A tryptophan sits among the nonpolar side chains of a largely helical site on Barrier-to-autointegration factor 1, a small DNA-binding protein. The site also offers acidic and basic residues, and the binder facing it is an antibody Fv. All the structures and effects on binding described here are computed predictions, not laboratory measurements.

Target sequence: MSSTSKKHQSFCSEPMKGKPVTALPGIGPGCASQLQSQGYHKATDVFGHYLTVNENRNEFQDWLKDQSGANAKQQGDCYKAMRDWSDNNL

Starting design: VH: QVQLVQSGAEVKKPGSSVKVSCKASGYTSSLPSISWVRQAPGQGLEYLGIIIEQVDDTNYNEKFKGRVTITADKSTSTAYMELSSLRSEDTAVYYCARNPKGELPSEDRLPVWGQGTMVTVSS VL: DVVMTQSPLSLPVTLGQPASISCRSSQSVPVVEGRVMLYWFQQRPGQSPRRLIYEASNLDSGVPDRFSGSGSGTDFTLKISRVEAEDVGVYYCMQYRILDTTFGQGTKLEIK

Folding the sequences together gives this model.
């Protein structure tokens, strides 16, 4: 929990370009491996879908579950990272 | 402070292209998201599209898809909008603007519009 | 396409009196995490537009508190409690969608 909070702060304060999906808050090695097997290798690939669903929480989290097997907490943590990064940097 | 500075006015013939530049300054390390909006004389604002260079994403208003190309050069902190196959109804002031969906209000992250670039299309 | 319709298009007002501008959307404006994706811009004569209000009701930094925004769903309102000479210009509402951001036609505020 505290390491996820530090990961969140670091991710949201830094450029996203070039970061692997393992840098995403809420995405551990298992979820990262599944995302990679589906063709999502970079954090920007996941953020691209966040934009595609017009930042909708439920649509993004459902997609993340389907593509990575993320549980509800992991889904929420990743969504909040997408939202907060967007608010800080866009 | 944060500024968007656009290239100067242009006069173009129908059928040609125009490329307007928008240089961002006062930002810390990355090119912010840049939207393009135009305003024909005496008319309202019309959205053209956005580039989100930080995530390699570009989106266009469907009305202009196929004629507008928005690009960016991170090394010069400059975004570009190119409109092709110009017609007289493309005569307008073209603005670049920071993404209208803003961060929380603070003096460090205020929304910014460029000064505008007049593009006149006449035969 | 989401159509944003403003009313009135021309708004002559006496200095010191209130002004109210309506903005109606053809589809419900997106709500993202409780944030209503509706924005108001002011364009003074000869100037670039400036954002006044973000997310329907929040004033941008430096905007006088005589401005306020309200509304939800498809119906939104910008109010000026006491119009001042510096308020002359055109006011635009805008709804934000990454693929379909649209502006209202504008409301020209003039001093009678």
């Amino acid at each position: 929990m505290s390491s996820t909070s530090k990961k969140h702060q670091s991710f949201c304060s830094e450029p996203m370009k070039g970061k692997p999906v393992t840098a995403l808050p809420g995405i551990g090695p298992g979820c990262a491996s599944q995302l990679q097997s589906q063709g999502y290798h970079k954090a920007t690939d996941v953020f691209g879908h966040y934009l595609t669903v017009n930042e909708n929480r439920n649509e993004f989290q459902d997609w993340l579950k389907d593509q990575s097997g993320a549980n509800a907490k992991q889904q929420g943590d990743c969504y909040k990272a997408m939202r907060d990064w967007s608010d800080n940097n866009l | 402070q944060v500024q968007l500075v656009q290239s100067g006015a242009e006069v173009k013939k129908p059928g040609s292209s125009v490329k307007v530049s928008c240089k961002a300054s006062g930002y810390t390390s990355s090119l912010p998201s840049i939207s393009w909006v135009r305003q024909a004389p005496g008319q309202g604002l019309e959205y053209l599209g956005i580039i989100i260079e930080q995530v390699d994403d570009t989106n266009y208003n469907e009305k202009f898809k196929g004629r507008v190309t928005i690009t960016a050069d991170k090394s010069t902190s400059t975004a570009y909008m190119e409109l092709s196959s110009l017609r007289s109804e493309d005569t307008a002031v073209y603005y670049c603007a920071r993404n209208p969906k803003g961060e929380l209000p603070s003096e460090d992250r205020l929304p910014v519009w460029g000064q505008g670039t007049m593009v006149t299309v006449s035969s | 396409d989401v159509v944003m319709t403003q009313s009135p298009l021309s708004l002559p007002v006496t200095l010191g009196q209130p002004a109210s501008i309506s903005c109606r959307s053809s589809q419900s404006v997106p709500v993202v995490e409780g944030r209503v994706m509706l924005y108001w811009f002011q364009q003074r004569p000869g100037q670039s537009p400036r954002r006044l209000i973000y997310e329907a009701s929040n004033l941008d930094s430096g905007v006088p508190d005589r401005f306020s925004g309200s509304g939800s769903g498809t119906d939104f309102t910008l109010k000026i409690s006491r119009v001042e000479a510096e308020d002359v210009g055109v006011y635009y509402c805008m709804q934000y969608r990454i693929l379909d951001t649209t502006f209202g036609q504008g409301t020209k505020l003039e001093i009678k």

Antibody residues carry the label VH or VL and are numbered sequentially along each chain; residues without that label belong to the target. Each trial makes one mutation in the running best, initially the starting design.

## Trial 1: VH position 53

VH Glu53 forms a salt bridge and a backbone hydrogen bond with target Lys17. What follows from mutating VH Glu53 to Thr?

Result: The variant is expected to be a weaker binder and is set aside. Its pose is too uncertain to read contacts from, but a short, neutral threonine presumably cannot replace the charge pairing.

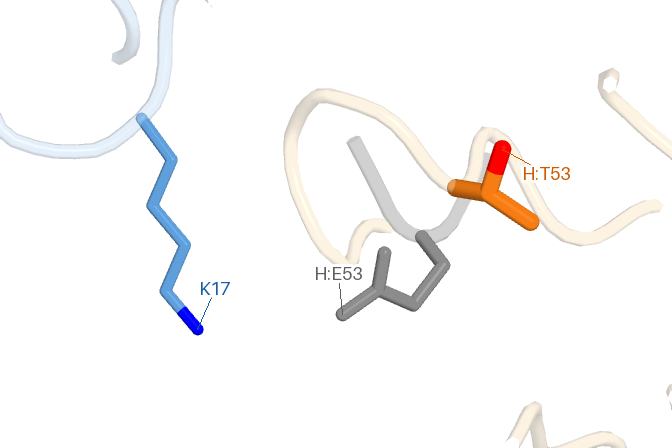
VH Glu53 to Thr, with the old side chain gray, the new one orange and target Lys17 blue. The close-ups each come from a single predicted structure, whose polar contacts are dashed; the text counts only contacts that most of the models share.

## Trial 2: VL position 97

VL Arg97 only grazes target Asn54. How does VL Arg97 to Leu fare?

Result: This design is expected to be a much stronger binder and becomes the running best. Leucine rests against Asn54 and Glu55, while neighboring VL Ile98 gains packing and a backbone hydrogen bond with Glu55. VH Arg109 bonds to the Asp87 backbone, although VH Lys101 lets go of Ser86 and Asp87. A compact, uncharged side chain probably lets this VL loop settle closer.

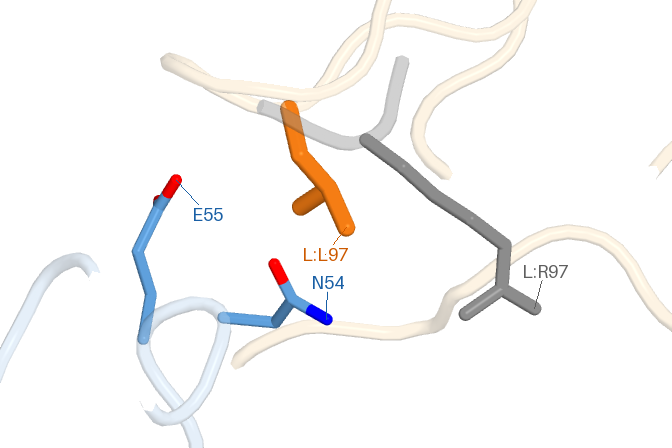
VL Arg97 to Leu beside target Asn54 and Glu55.

## Trial 3: VH position 55

VH Val55 nestles against target Thr44, Phe47 and Trp85. What does VH Val55 to His do?

Result: A much weaker binder is expected, so valine stays. No reliable pose emerges; the histidine ring may be too large and polar for this mostly nonpolar patch.

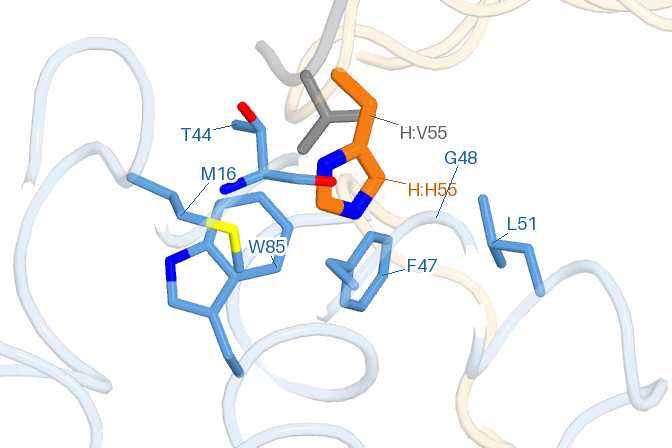
VH Val55 to His, overlaid on the earlier pose, with target Met16, Thr44, Phe47 and Trp85.

## Trial 4: VH position 101

VH Lys101 makes a salt bridge with target Glu55. What is the effect of VH Lys101 to His?

Result: Predicted binding is about the same, and lysine is kept. Histidine hydrogen-bonds to Glu55, while VL Val32 now touches Glu55 and VL Glu33 leans on Arg57. These contacts may offset the missing salt bridge.

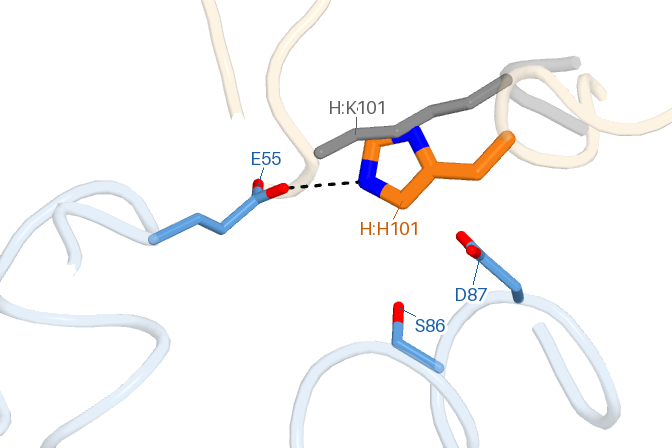
VH Lys101 to His near target Glu55, Ser86 and Asp87.

## Trial 5: VH position 54

VH Gln54 hydrogen-bonds to the backbone of target Asn89. How does VH Gln54 to Ser compare?

Result: It is expected to be a far weaker binder and is dropped. The complex cannot be modelled with confidence. Serine can also form hydrogen bonds, but plausibly lacks the reach for this one.

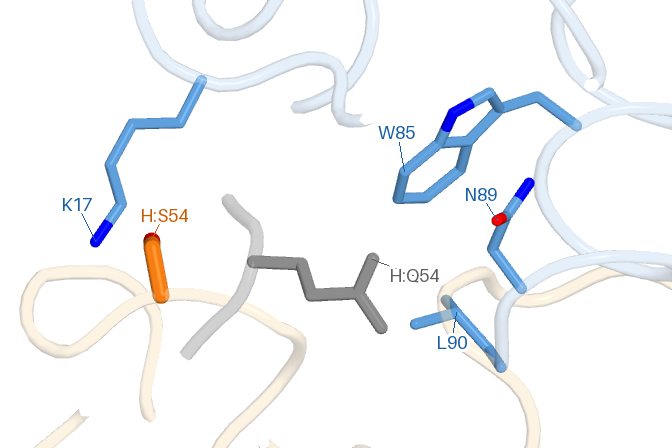
VH Gln54 to Ser, overlaid on the earlier pose, with target Lys17, Trp85, Asn89 and Leu90.

## Trial 6: VH position 56

VH Asp56 lies against target Lys17 in a salt bridge. What comes of VH Asp56 to Arg?

Result: Aspartate stays, as the variant is expected to be a much weaker binder. Arginine still touches Lys17, but puts positive charge beside positive charge. The likely repulsion may explain why the hydrogen bonds from VH Glu53 to Lys17 and VH Gln54 to Asn89 also disappear.

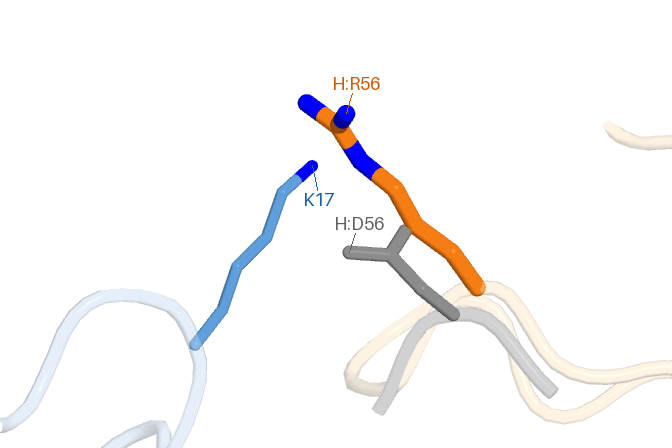
VH Asp56 to Arg beside target Lys17.

## Trial 7: VH position 57

VH Asp57 makes only glancing contact with target Leu51. What happens with VH Asp57 to Ile?

Result: A stronger binder is expected, and the mutation is carried forward. Isoleucine merely brushes Gly48 and Leu51. VH Lys101 regains its salt bridge with Asp87, while VH Arg109 loses its hold on Asp87 and Asn88. The contacts do not clearly explain the gain; removing a charge from beside a nonpolar surface may help.

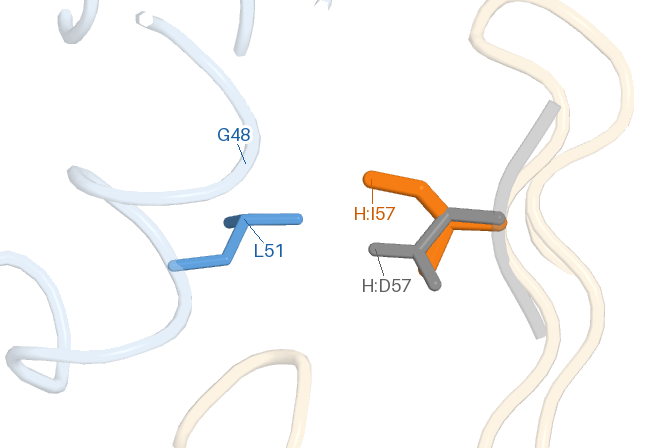
VH Asp57 to Ile near target Gly48 and Leu51.

## Trial 8: VL position 32

VL Val32 skims target Asn54, Glu55 and Tyr79. Where does VL Val32 to Ile leave the design?

Result: It is expected to be a comparable binder, and valine remains. Isoleucine sits against Glu55, and VH Ser33 gains a hydrogen bond to the Leu90 backbone, apparently to little net effect.

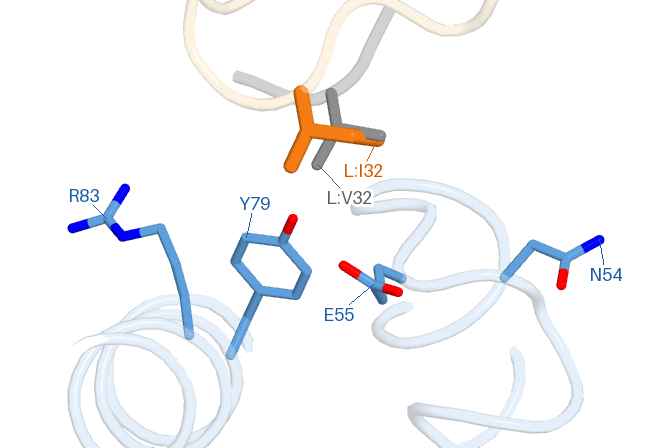
VL Val32 to Ile with target Asn54, Glu55, Tyr79 and Arg83.

## Trial 9: VL position 37

VL Met37 has no consistent contact with the target. What does VL Met37 to Arg bring?

Result: The variant is expected to be a stronger binder and takes over as the running best. Arginine forms a salt bridge with Glu55, and VH Lys101 recovers its hydrogen bond to Ser86. Length and positive charge together probably let this position engage the acidic residue.

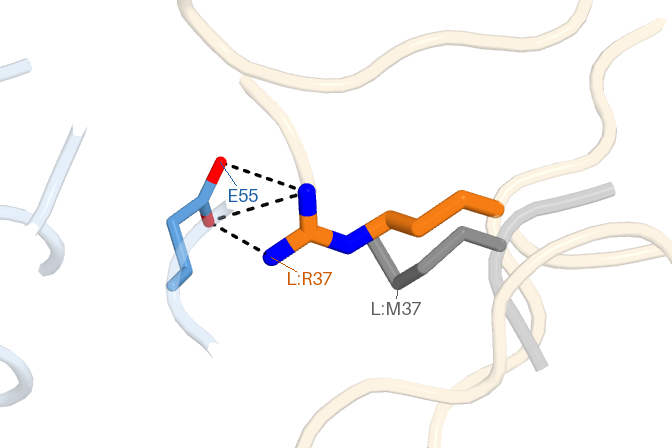
VL Met37 to Arg with target Glu55.

## Trial 10: VH position 56

VH Asp56 still touches target Lys17 and pairs with its charge. How does VH Asp56 to Trp fare?

Result: This is expected to be a weaker binder and is not kept. Tryptophan lies along Lys17 without a salt bridge. Together with the arginine variant, this suggests that contact alone cannot substitute for negative charge.

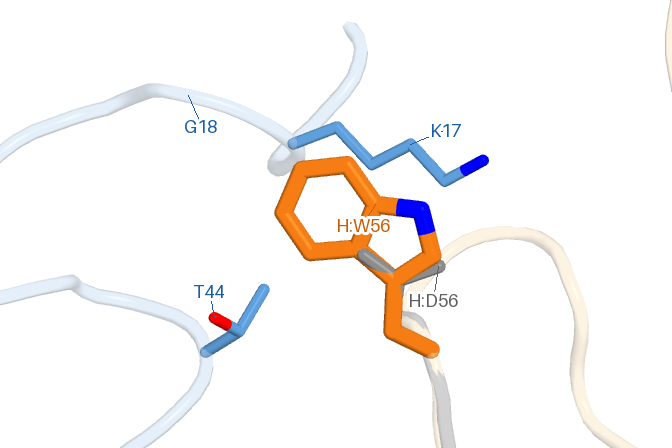
VH Asp56 to Trp near target Lys17, Gly18 and Thr44.

## Trial 11: VL position 33

VL Glu33 forms salt bridges with target Arg57 and Arg83, hydrogen-bonds to Tyr79, and rests against Tyr79 and Arg83. What follows from VL Glu33 to Tyr?

Result: A weaker binder is expected, so glutamate stays. Tyrosine retains only the packing against Arg83, and VH Gln54 slips off Trp85. Losing the charge pairing is the likely cost.

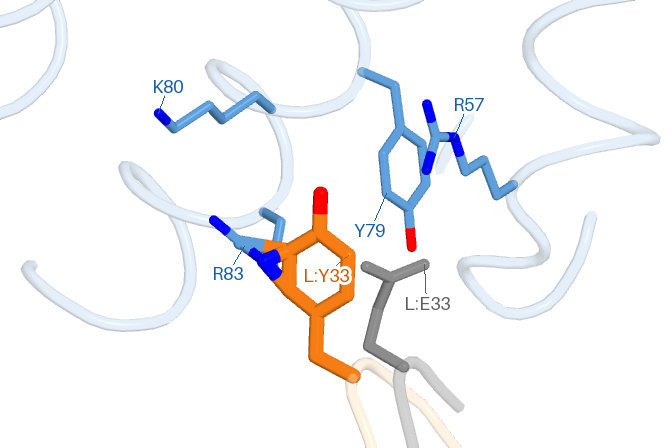
VL Glu33 to Tyr with target Arg57, Tyr79, Lys80 and Arg83.

## Trial 12: VH position 33

VH Ser33 lightly touches target Leu90. What is the effect of VH Ser33 to Tyr?

Result: Expected binding is essentially unchanged, and serine is retained. Tyrosine meets Leu90 and hydrogen-bonds to its backbone, but VL Ile98 loses its packing against Glu55. The gain and loss may cancel.

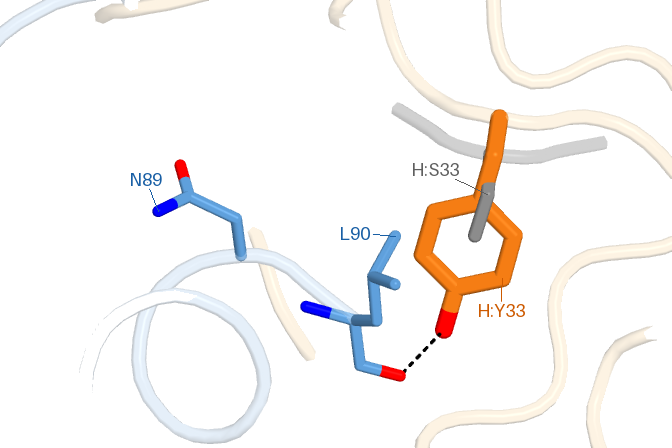
VH Ser33 to Tyr beside target Asn89 and Leu90.

## Trial 13: VH position 104

VH Leu104 makes no lasting target contact. What happens with VH Leu104 to Pro?

Result: The variant is expected to be a similar binder, and leucine stays. Proline also fails to engage the target, though VH Lys101 now rests against Ser86. The loop seems to tolerate a more rigid residue here.

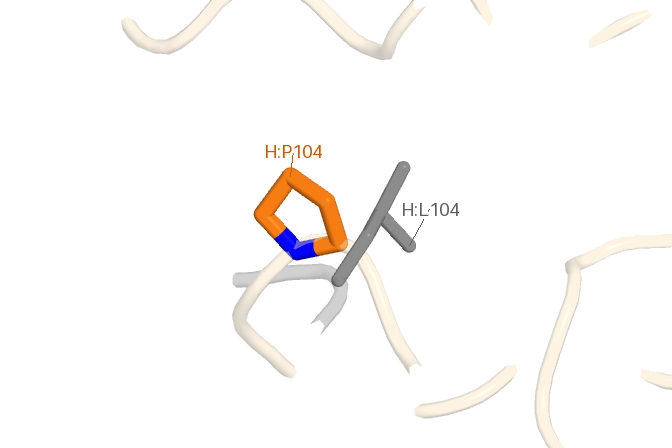
VH Leu104 to Pro, with no target residue near enough to draw.

## Trial 14: VL position 33

VL Glu33 continues to engage target Arg57, Tyr79 and Arg83. How does VL Glu33 to Phe compare?

Result: It is expected to be a weaker binder and is discarded. The ring lies against Tyr79 and Arg83 but offers neither salt bridges nor a hydrogen bond, and VL Ile98 loses packing with Glu55. As with tyrosine, aromatic contact appears a poor exchange for charge.

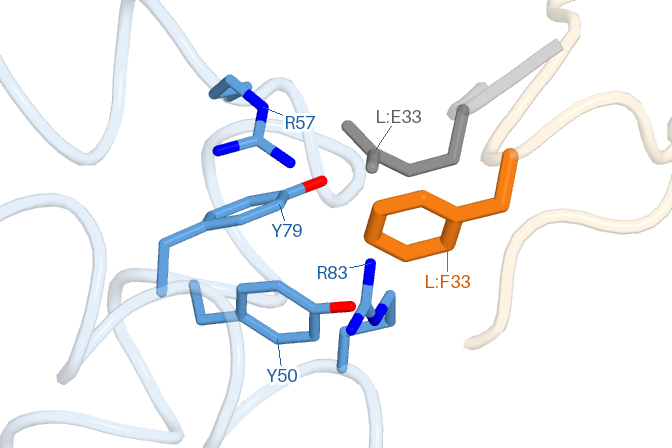
VL Glu33 to Phe with target Tyr50, Arg57, Tyr79 and Arg83.

## Trial 15: VH position 100

VH Pro100 just reaches target Leu90. What comes of VH Pro100 to Leu?

Result: Proline is kept, since a weaker binder is expected. Leucine finds no stable contact. VH Arg109 gains packing and a hydrogen bond with Leu90, but VH Glu103 approaches the similarly charged Asp87. Proline may hold the loop in a shape that keeps these acids apart.

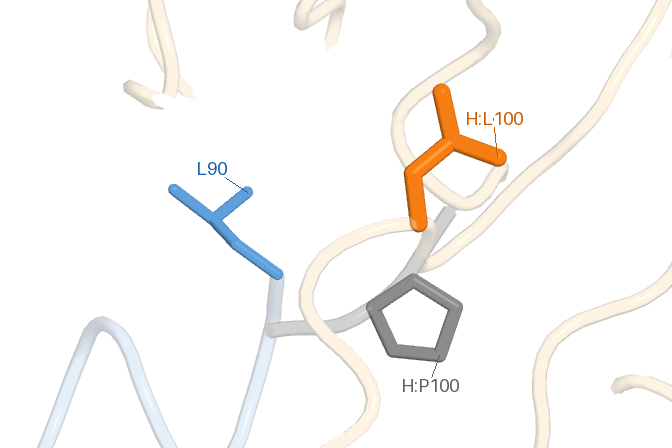
VH Pro100 to Leu near target Leu90.

## Trial 16: VL position 33

VL Glu33 pairs with target Arg57 and Arg83 and bonds to Tyr79. What does VL Glu33 to Lys do?

Result: The variant is expected to be a weaker binder, leaving the running best unchanged. Lysine pairs with Glu55 and Asp87 instead, while VH Lys101 loses Glu55 and Ser86, and VH Gln54 loses Trp85. The new residue seems to abandon the arginines and compete for partners already in use.

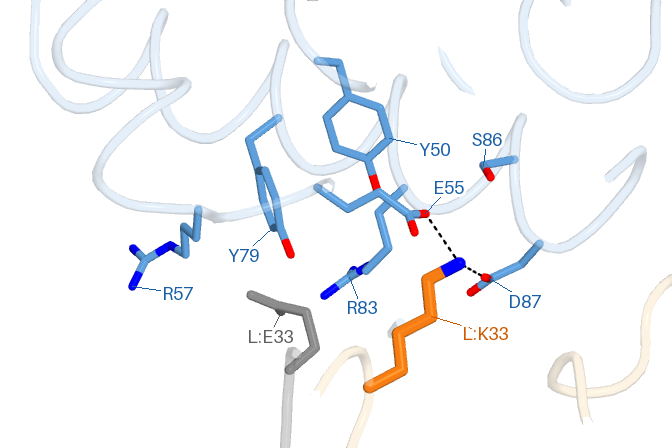
VL Glu33 to Lys with target Glu55, Arg57, Tyr79, Arg83 and Asp87.

## Trial 17: VH position 55

VH Val55 now sits against target Met16, Thr44, Phe47 and Trp85. How does VH Val55 to Asn fare?

Result: A weaker binder is expected, and valine remains. Asparagine keeps Thr44, Phe47 and Trp85 but loses Met16. VH Gln54 adds contact with Pro15, and VH Lys101 with Tyr50 and Ser86. These additions probably cannot repay the cost of placing a polar amide against nonpolar side chains.

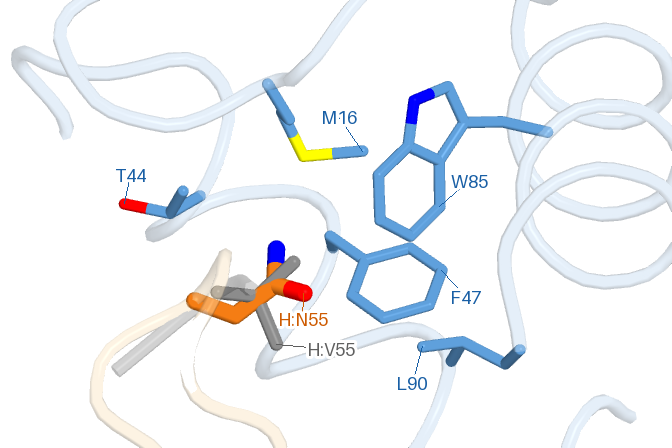
VH Val55 to Asn with target Met16, Thr44, Phe47, Trp85 and Leu90.

## The overall best design

The best design combines VL Arg97 to Leu, VH Asp57 to Ile and VL Met37 to Arg. It is expected to be a much stronger binder than the starting design, and its interface is modelled with confidence.

Final design: VH: QVQLVQSGAEVKKPGSSVKVSCKASGYTSSLPSISWVRQAPGQGLEYLGIIIEQVDITNYNEKFKGRVTITADKSTSTAYMELSSLRSEDTAVYYCARNPKGELPSEDRLPVWGQGTMVTVSS VL: DVVMTQSPLSLPVTLGQPASISCRSSQSVPVVEGRVRLYWFQQRPGQSPRRLIYEASNLDSGVPDRFSGSGSGTDFTLKISRVEAEDVGVYYCMQYLILDTTFGQGTKLEIK

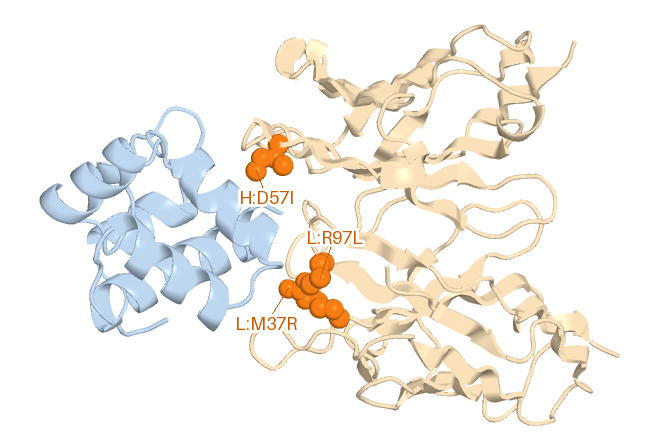
The final complex, with the target pale blue, the binder pale orange and side chains that differ from the start as orange spheres.

## What this target wants

The predictions favor a small nonpolar residue, VH Val55, against the target patch of Met16, Thr44, Phe47 and Trp85. Around it, they favor acidic VH Glu53 and VH Asp56 facing Lys17, and VH Gln54 reaching the Asn89 backbone.

Elsewhere they favor matched charges: VL Glu33 for target Arg57 and Arg83, and VL Arg37 for Glu55, which also accepts lysine or histidine at VH position 101. Aliphatic side chains suit VL position 97 beside Asn54 and VH position 57 beside Leu51, a residue that VL Ile98 and VL Leu99 also cover.

The models argue against polar residues at VH position 55, shortening VH Gln54 to serine, exchanging VH Pro100 for leucine, and neutralizing or reversing the acids that face Lys17, Arg57 and Arg83.